# Fitting a nanobody to a DUF2147 domain-containing protein

A histidine, able both to form hydrogen bonds and to offer a flat ring for packing, sat among several arginines on the strands of the target, a DUF2147 domain-containing protein. A nanobody was modelled against this surface and a short neighbouring loop.

Target sequence: MDVIYGEWITPDNGLVRIGPCGEAPCGLLVDFPPPPGFTRETTLDANNRDRKKRDRKLLGIPVLWNLSGNGDDGWRGRAYDPRRGLSASVSATLDPPGRLRLRGCVRVVVDMCRTEVWHRAK

Starting nanobody sequence: QVQLVESGGGLVQSGDSLRLSCTASGRTFGLYLMGWYRQAPGKRRELVADIYSNGKAVYADSVKGRFTISRDNTKDTVYLQMNSLKPEDTAVYYCNAINDYTGKTYWGKGTQVTVSS

Every structure and binding outcome here was computed, and none was measured in the laboratory. Each trial mutated the best design so far, and mutations were carried forward only where stated. Numbering runs sequentially along each chain and follows no antibody scheme. All mutations were in the binder, whose three binding loops are called CDR1, CDR2 and CDR3.

## CDR2 and CDR3 along the target's strands

Trial 1 changed Y to H at position 52, in CDR2. Y52 lay against target P11 and H119 and formed hydrogen bonds with H119 and the backbone of target V117. The mutation was predicted to be a large setback. H52 kept only the contact with P11, and binder Y37 came away from target P96. The shorter ring probably could not reach the partners of the tyrosine hydroxyl.

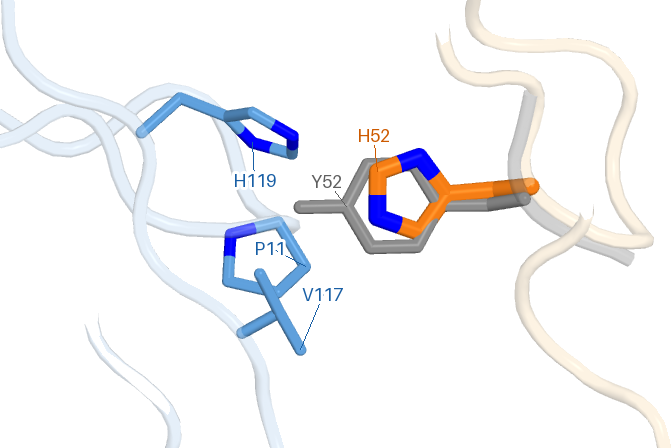
Y to H at position 52, with the old side chain in gray, the new one in orange and target P11, V117 and H119 in blue. Here and below, any dashes link polar atoms that lie close in one sampled model; only those that persist from model to model count as bonds in the text.

Trial 2 changed I to F at position 98, in CDR3, where isoleucine rested against target R99 and R101. Relative to the best design so far, this made a poorer predicted binder. F98 touched target R101, T115 and V117. The binder's framework gained contacts with target P97 and G98, but its Y32 and Y37 lost others, suggesting that the larger ring shifted the fit.

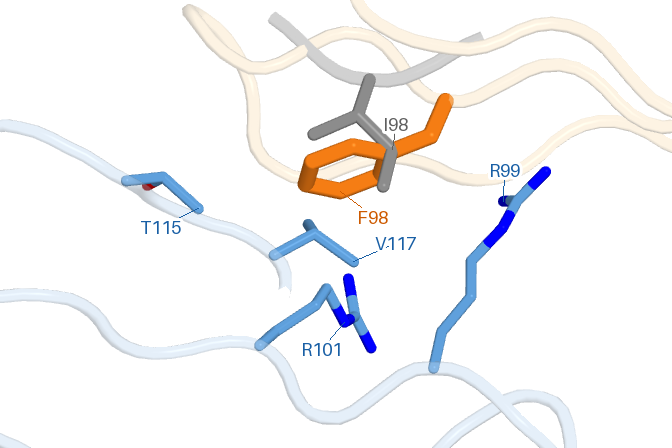
I to F at position 98, with target R99, R101, T115 and V117.

Trial 3 changed Y to V at position 52, replacing the ring that met target P11, V117 and H119. In predicted binding, the advantage went to the best design so far by a wide margin. The variant could not be placed reliably on the target. A short, branched side chain presumably supplied neither the reach nor the hydrogen bonds of tyrosine.

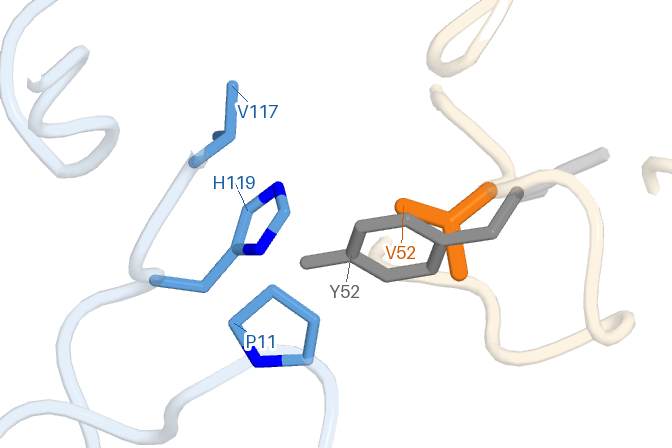
Y to V at position 52, with target P11, V117 and H119.

Trial 4 combined V to P at position 58, in CDR2, with Y to A at position 101, in CDR3. V58 touched target H119, while Y101 leaned on target R114 and bonded through its backbone to target R103. Predicted affinity fell. P58 still touched H119, and A101 kept the backbone bond but lost R114. Proline may have strained the local backbone, although the trial did not separate the two mutations.

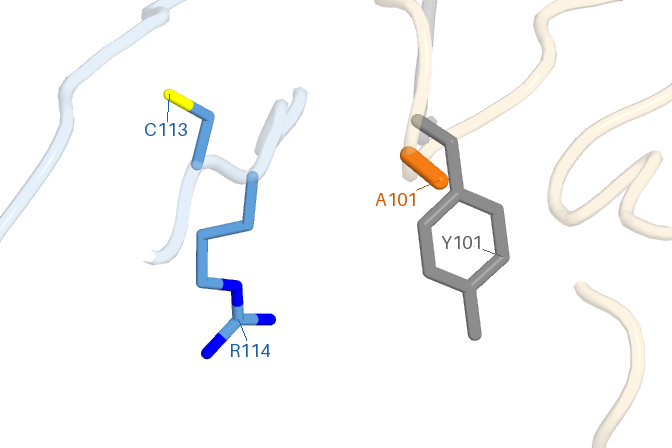
Y to A at position 101, with target C113 and R114.

Trial 5 paired I to F at position 98 with T to Y at position 102, both in CDR3. I98 lay against target R99 and R101, and T102 only grazed target R103. The pair was predicted to be a major setback. F98 again met target R101, T115 and V117, Y102 found no lasting partner, and binder D100 lost its backbone bond to R103. Since F98 alone had cost less, the tyrosine probably added to the damage.

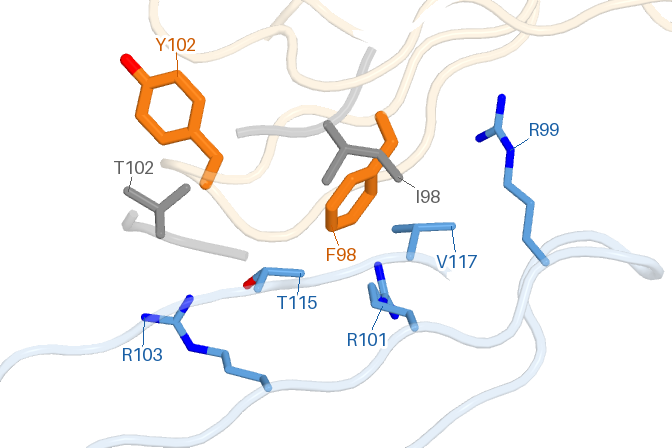
I to F at position 98 and T to Y at position 102, with target R99, R101, R103, T115 and V117.

Trial 6 changed D to K at position 50, in CDR2. D50 formed a salt bridge with target R99 and both touched and hydrogen-bonded to target H119. The mutation made a far poorer predicted binder, for which no dependable bound arrangement emerged. Reversing the charge probably turned attraction to R99 into repulsion, with a longer side chain to accommodate as well.

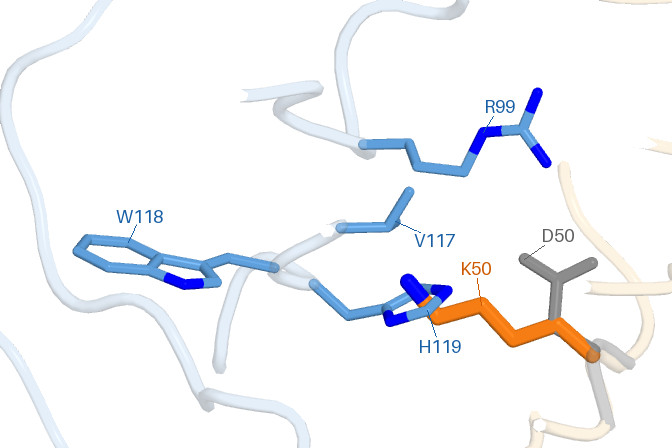
D to K at position 50, with the variant laid onto the earlier design's pose beside target R99, V117, W118 and H119.

## The loop around target P11 and the strands beside it

Trial 7 changed K to V at position 56, in CDR2. K56 formed hydrogen bonds with target N13 and the backbone of target T10 and P11. The computed comparison favored the best design so far. V56 merely brushed P11 and N13, although binder G103 gained a backbone bond to target R101. A nonpolar side chain was probably a poor partner for this polar stretch.

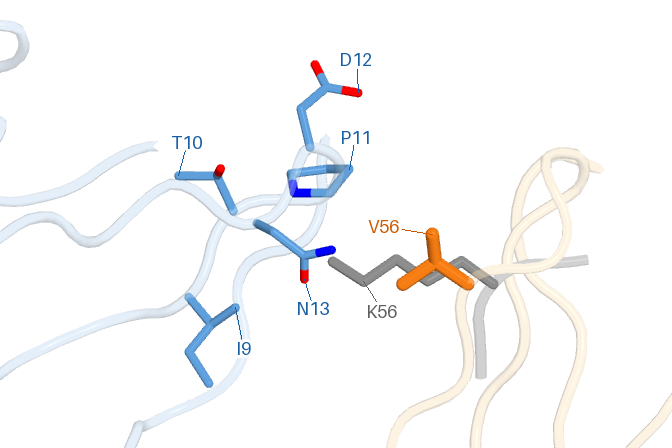
K to V at position 56, with target I9 through N13.

Trial 8 changed D to L at position 100, in CDR3. D100 formed a salt bridge with target R114, rested on target T115 and bonded through its backbone to T115 and target R103. Modelled affinity dropped. L100 kept only the T115 contacts, and binder Y32 parted from target E116 and V117. Removing a negative charge beside the arginines was a plausible cause.

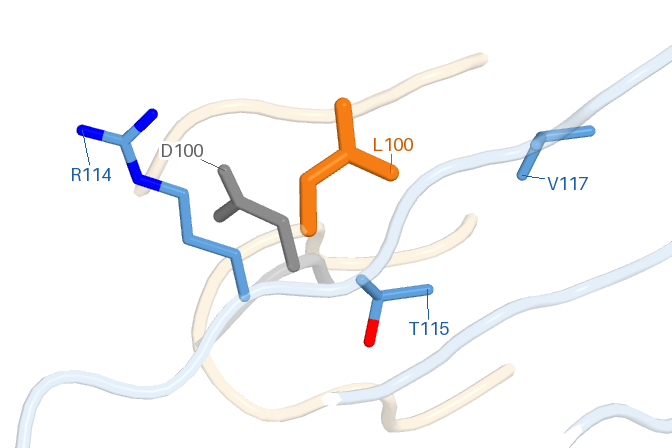
D to L at position 100, with target R114, T115 and V117.

Trial 9 changed Y to G at position 101, removing the ring that leaned on target R114. The mutation was predicted to be a wash. G101 kept the backbone hydrogen bond to target R103, which needs no side chain. The ring thus appeared dispensable, which cast suspicion on the proline in trial 4 without proving it responsible.

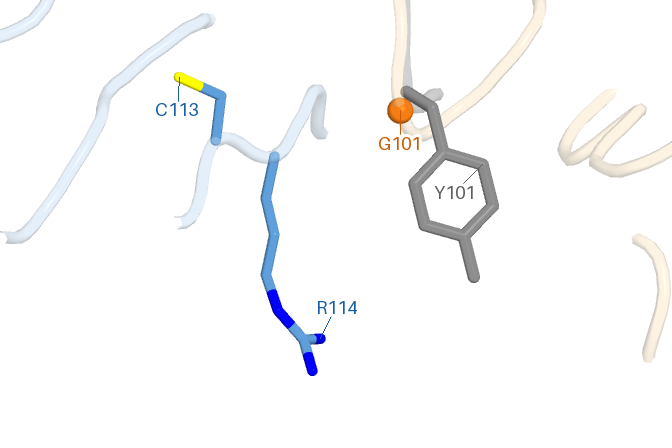
Y to G at position 101, with target C113 and R114.

Trial 10 changed L to F at position 33, in CDR1, where leucine touched target V117. This made the nanobody a much poorer binder in the prediction. F33 reached target R99 and H119 as well as V117, while binder Y32 lost its hold on target E116 and V117. The ring may have crowded a closely fitted region, so touching more residues did not mean fitting better.

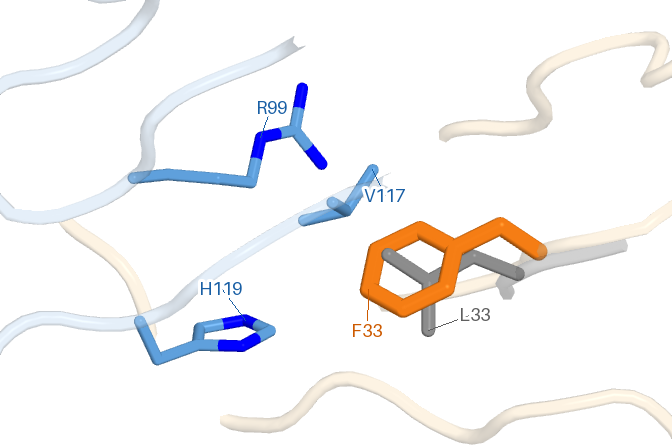
L to F at position 33, with target R99, V117 and H119.

Trial 11 combined K to A at position 56 with N to E at position 96, in CDR3. K56 bonded to target T10, P11 and N13, and N96 to target R99. Predicted binding was roughly tied with the best design so far. A56 scarcely reached P11, E96 formed a salt bridge with R99, and binder D100 lost its backbone bond to target R103. The new charge pair may have offset the losses, or both mutations may have mattered little.

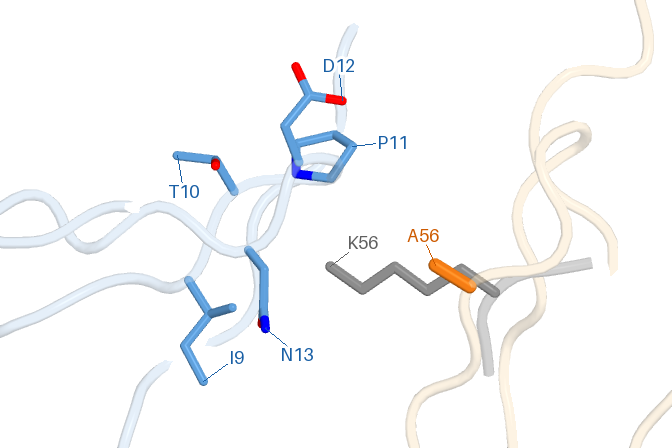
K to A at position 56, with target I9 through N13.

Trial 12 changed G to Q at position 103, in CDR3, where glycine skimmed target R101, R103 and T115. Expected affinity fell. Q103 formed hydrogen bonds with those same residues and lay against R103, but binder D100 lost its backbone bonds to R103 and T115, and binder Y101 its bond to R103. Making room for a side chain apparently disturbed the loop's backbone fit.

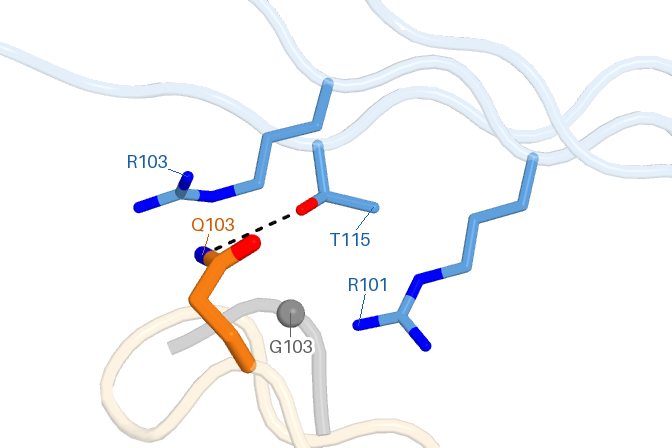
G to Q at position 103, with target R101, R103 and T115.

## CDR2 between target H119 and P11

Trial 13 changed Y to L at position 52, where tyrosine bridged target P11, V117 and H119. The prediction was a severe setback. L52 touched only P11, binder Y32 lost its bond to V117, and binder Y101 left target R114. Hydrophobic bulk alone seemed unable to replace a ring tipped with a hydroxyl.

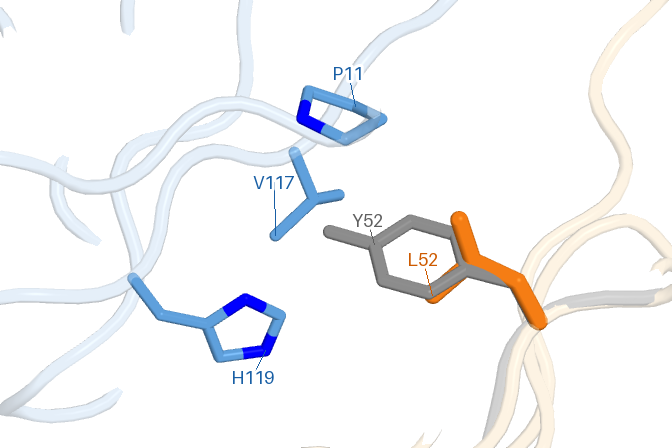
Y to L at position 52, with target P11, V117 and H119.

Trial 14 changed Y to I at position 52, again replacing the residue bonded to target V117 and H119. The result was a far poorer predicted binder, and its placement on the target was uncertain. As with histidine, valine and leucine, the likely explanation was that isoleucine could not both span the gap and form hydrogen bonds at its far end.

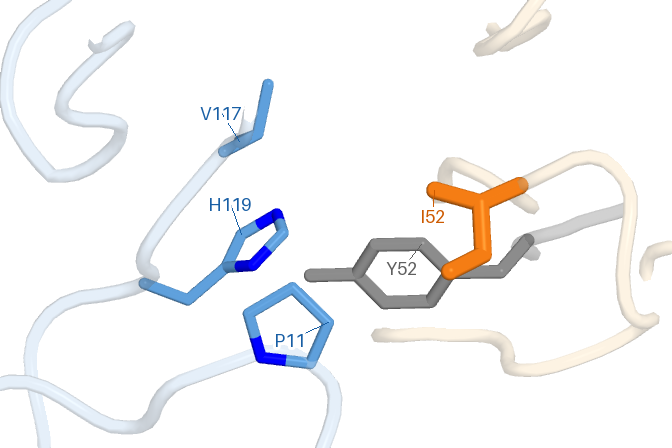
Y to I at position 52, with target P11, V117 and H119.

Trial 15 changed V to L at position 58, which rested on target H119. In modelled binding, the advantage lay with the best design so far. L58 kept H119 and also reached target I9, while binder Y32 lost its bond to the backbone of target V117. The extra length may have nudged the nanobody, but the contacts did not clearly explain the result.

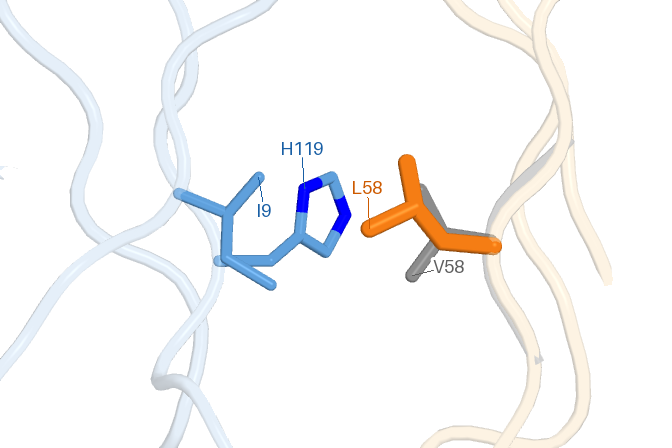
V to L at position 58, with target I9 and H119.

Trial 16 changed K to N at position 56, replacing the lysine bonded to target T10, P11 and N13. Predicted affinity rose, and N56 was carried forward in the new best design so far. It bonded only to the backbone of P11. Elsewhere, binder D61 gained a salt bridge with target K122 and binder G103 a backbone bond to target R101, while binder D100 lost its bond to target R103. A compact amide may have held the loop with less loss of flexibility than lysine, while removing a positive charge facing an arginine-rich target.

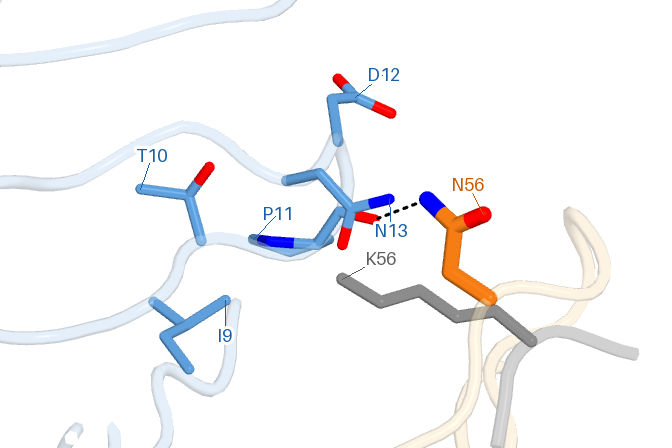
K to N at position 56, with target I9 through N13.

## Around the rim of the interface

Trial 17 changed Y to V at position 32, in CDR1. In the design carrying N56, Y32 lay against target P11, E116 and V117 and bonded to the V117 backbone. The mutation was predicted to make little difference. V32 only grazed target T115, while binder D100 gained packing against target R114 and a bond to the T115 backbone. Either these gains compensated, or the tyrosine had contributed less than its contacts suggested.

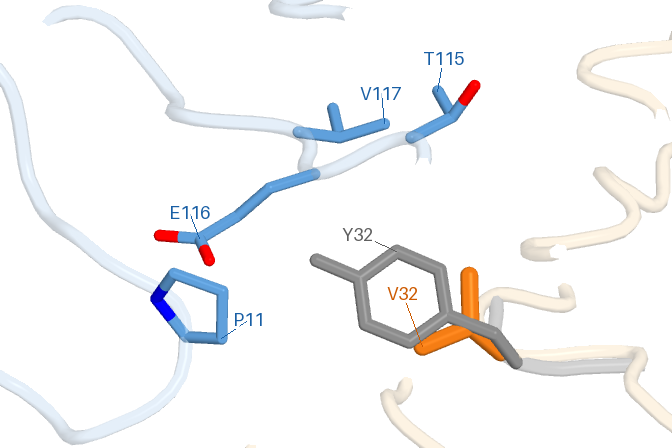
Y to V at position 32, with target P11, T115, E116 and V117.

Trial 18 changed N to Y at position 56, where asparagine bonded to the backbone of target P11. Relative to the best design so far, this made a much weaker predicted binder. Y56 lay against P11 and target N13 and bonded to N13, but the backbone bond was gone. The ring was probably too bulky to sit comfortably beside this loop.

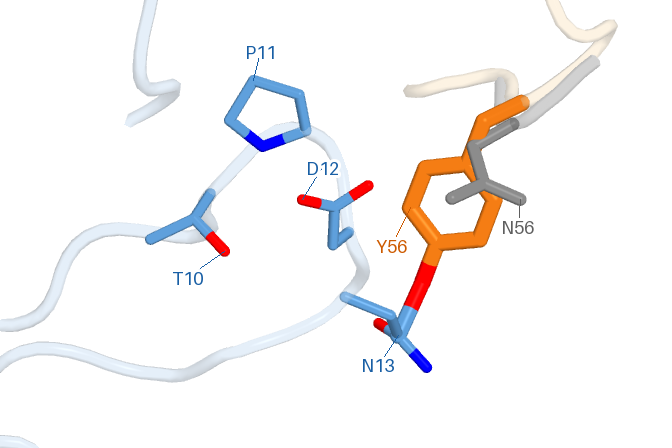
N to Y at position 56, with target T10, P11, D12 and N13.

Trial 19 combined Y to P at position 32 with T to D at position 105, in CDR3. Y32 contacted target P11, E116 and V117, and T105 formed a hydrogen bond with target R101. The predicted advantage went to the variant, and both mutations were kept. P32 only brushed target T115, whereas D105 formed salt bridges with target R99 and R101 despite the like charge of nearby target D95. Binder D100 gained bonds to T115 and binder Y101 met target C113, while binder D61 stopped packing against target K122. The salt bridges were a plausible source of the gain, but proline may also have stiffened CDR1, and neither mutation was tried alone.

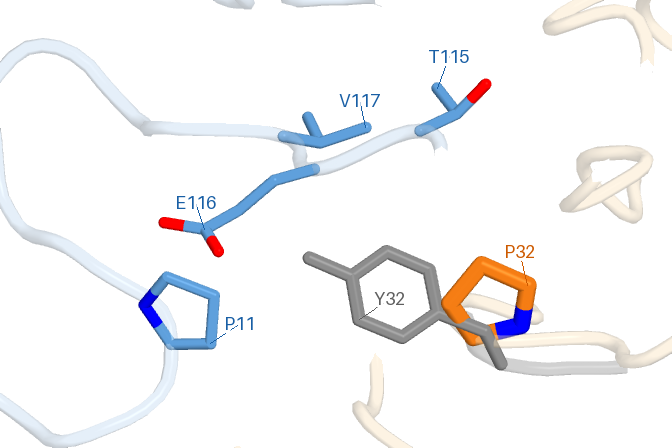
Y to P at position 32, with target P11, T115, E116 and V117.

## The whole interface

The best design overall carried Y to P at position 32, K to N at position 56 and T to D at position 105. It was predicted to bind better than the starting nanobody, and its interface was modelled with confidence.

Final nanobody sequence: QVQLVESGGGLVQSGDSLRLSCTASGRTFGLPLMGWYRQAPGKRRELVADIYSNGNAVYADSVKGRFTISRDNTKDTVYLQMNSLKPEDTAVYYCNAINDYTGKDYWGKGTQVTVSS

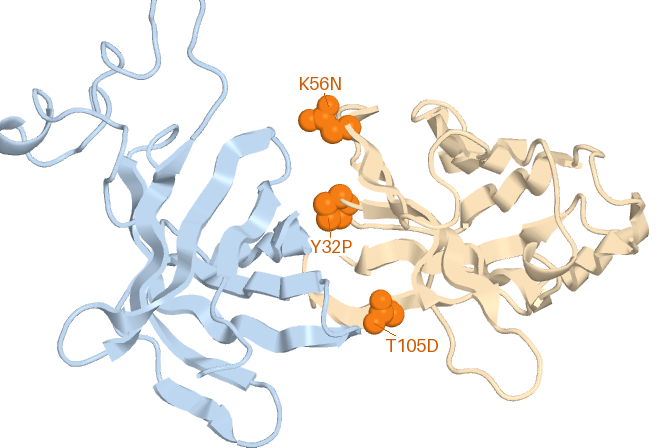
The final complex, with the target in pale blue, the binder in pale orange and the side chains that differ from the start as orange spheres.

The predictions favored an interface anchored by binder D50 and Y52: an acid paired with target R99 and H119, and a tyrosine spanning target P11, V117 and H119. Around them, they favored modest aliphatic side chains at binder positions 33, 58 and 98, with binder Y37 and N96 also bonding to R99. Position 56 did best with a short, neutral amide facing the backbone of target P11.

In CDR3, the predictions favored keeping D100 and G103, with the loop's backbone close to target R101, R103 and T115. An acid at binder position 105 appeared to suit the arginines, at least alongside P32, while the rings at binder positions 32 and 101 seemed optional. The changes to avoid, by these predictions, were replacing Y52, placing a positive charge at 50, putting valine or tyrosine at 56 or leucine at 100, and adding bulk at 33, 58, 98 or 103, even where that bulk created new contacts.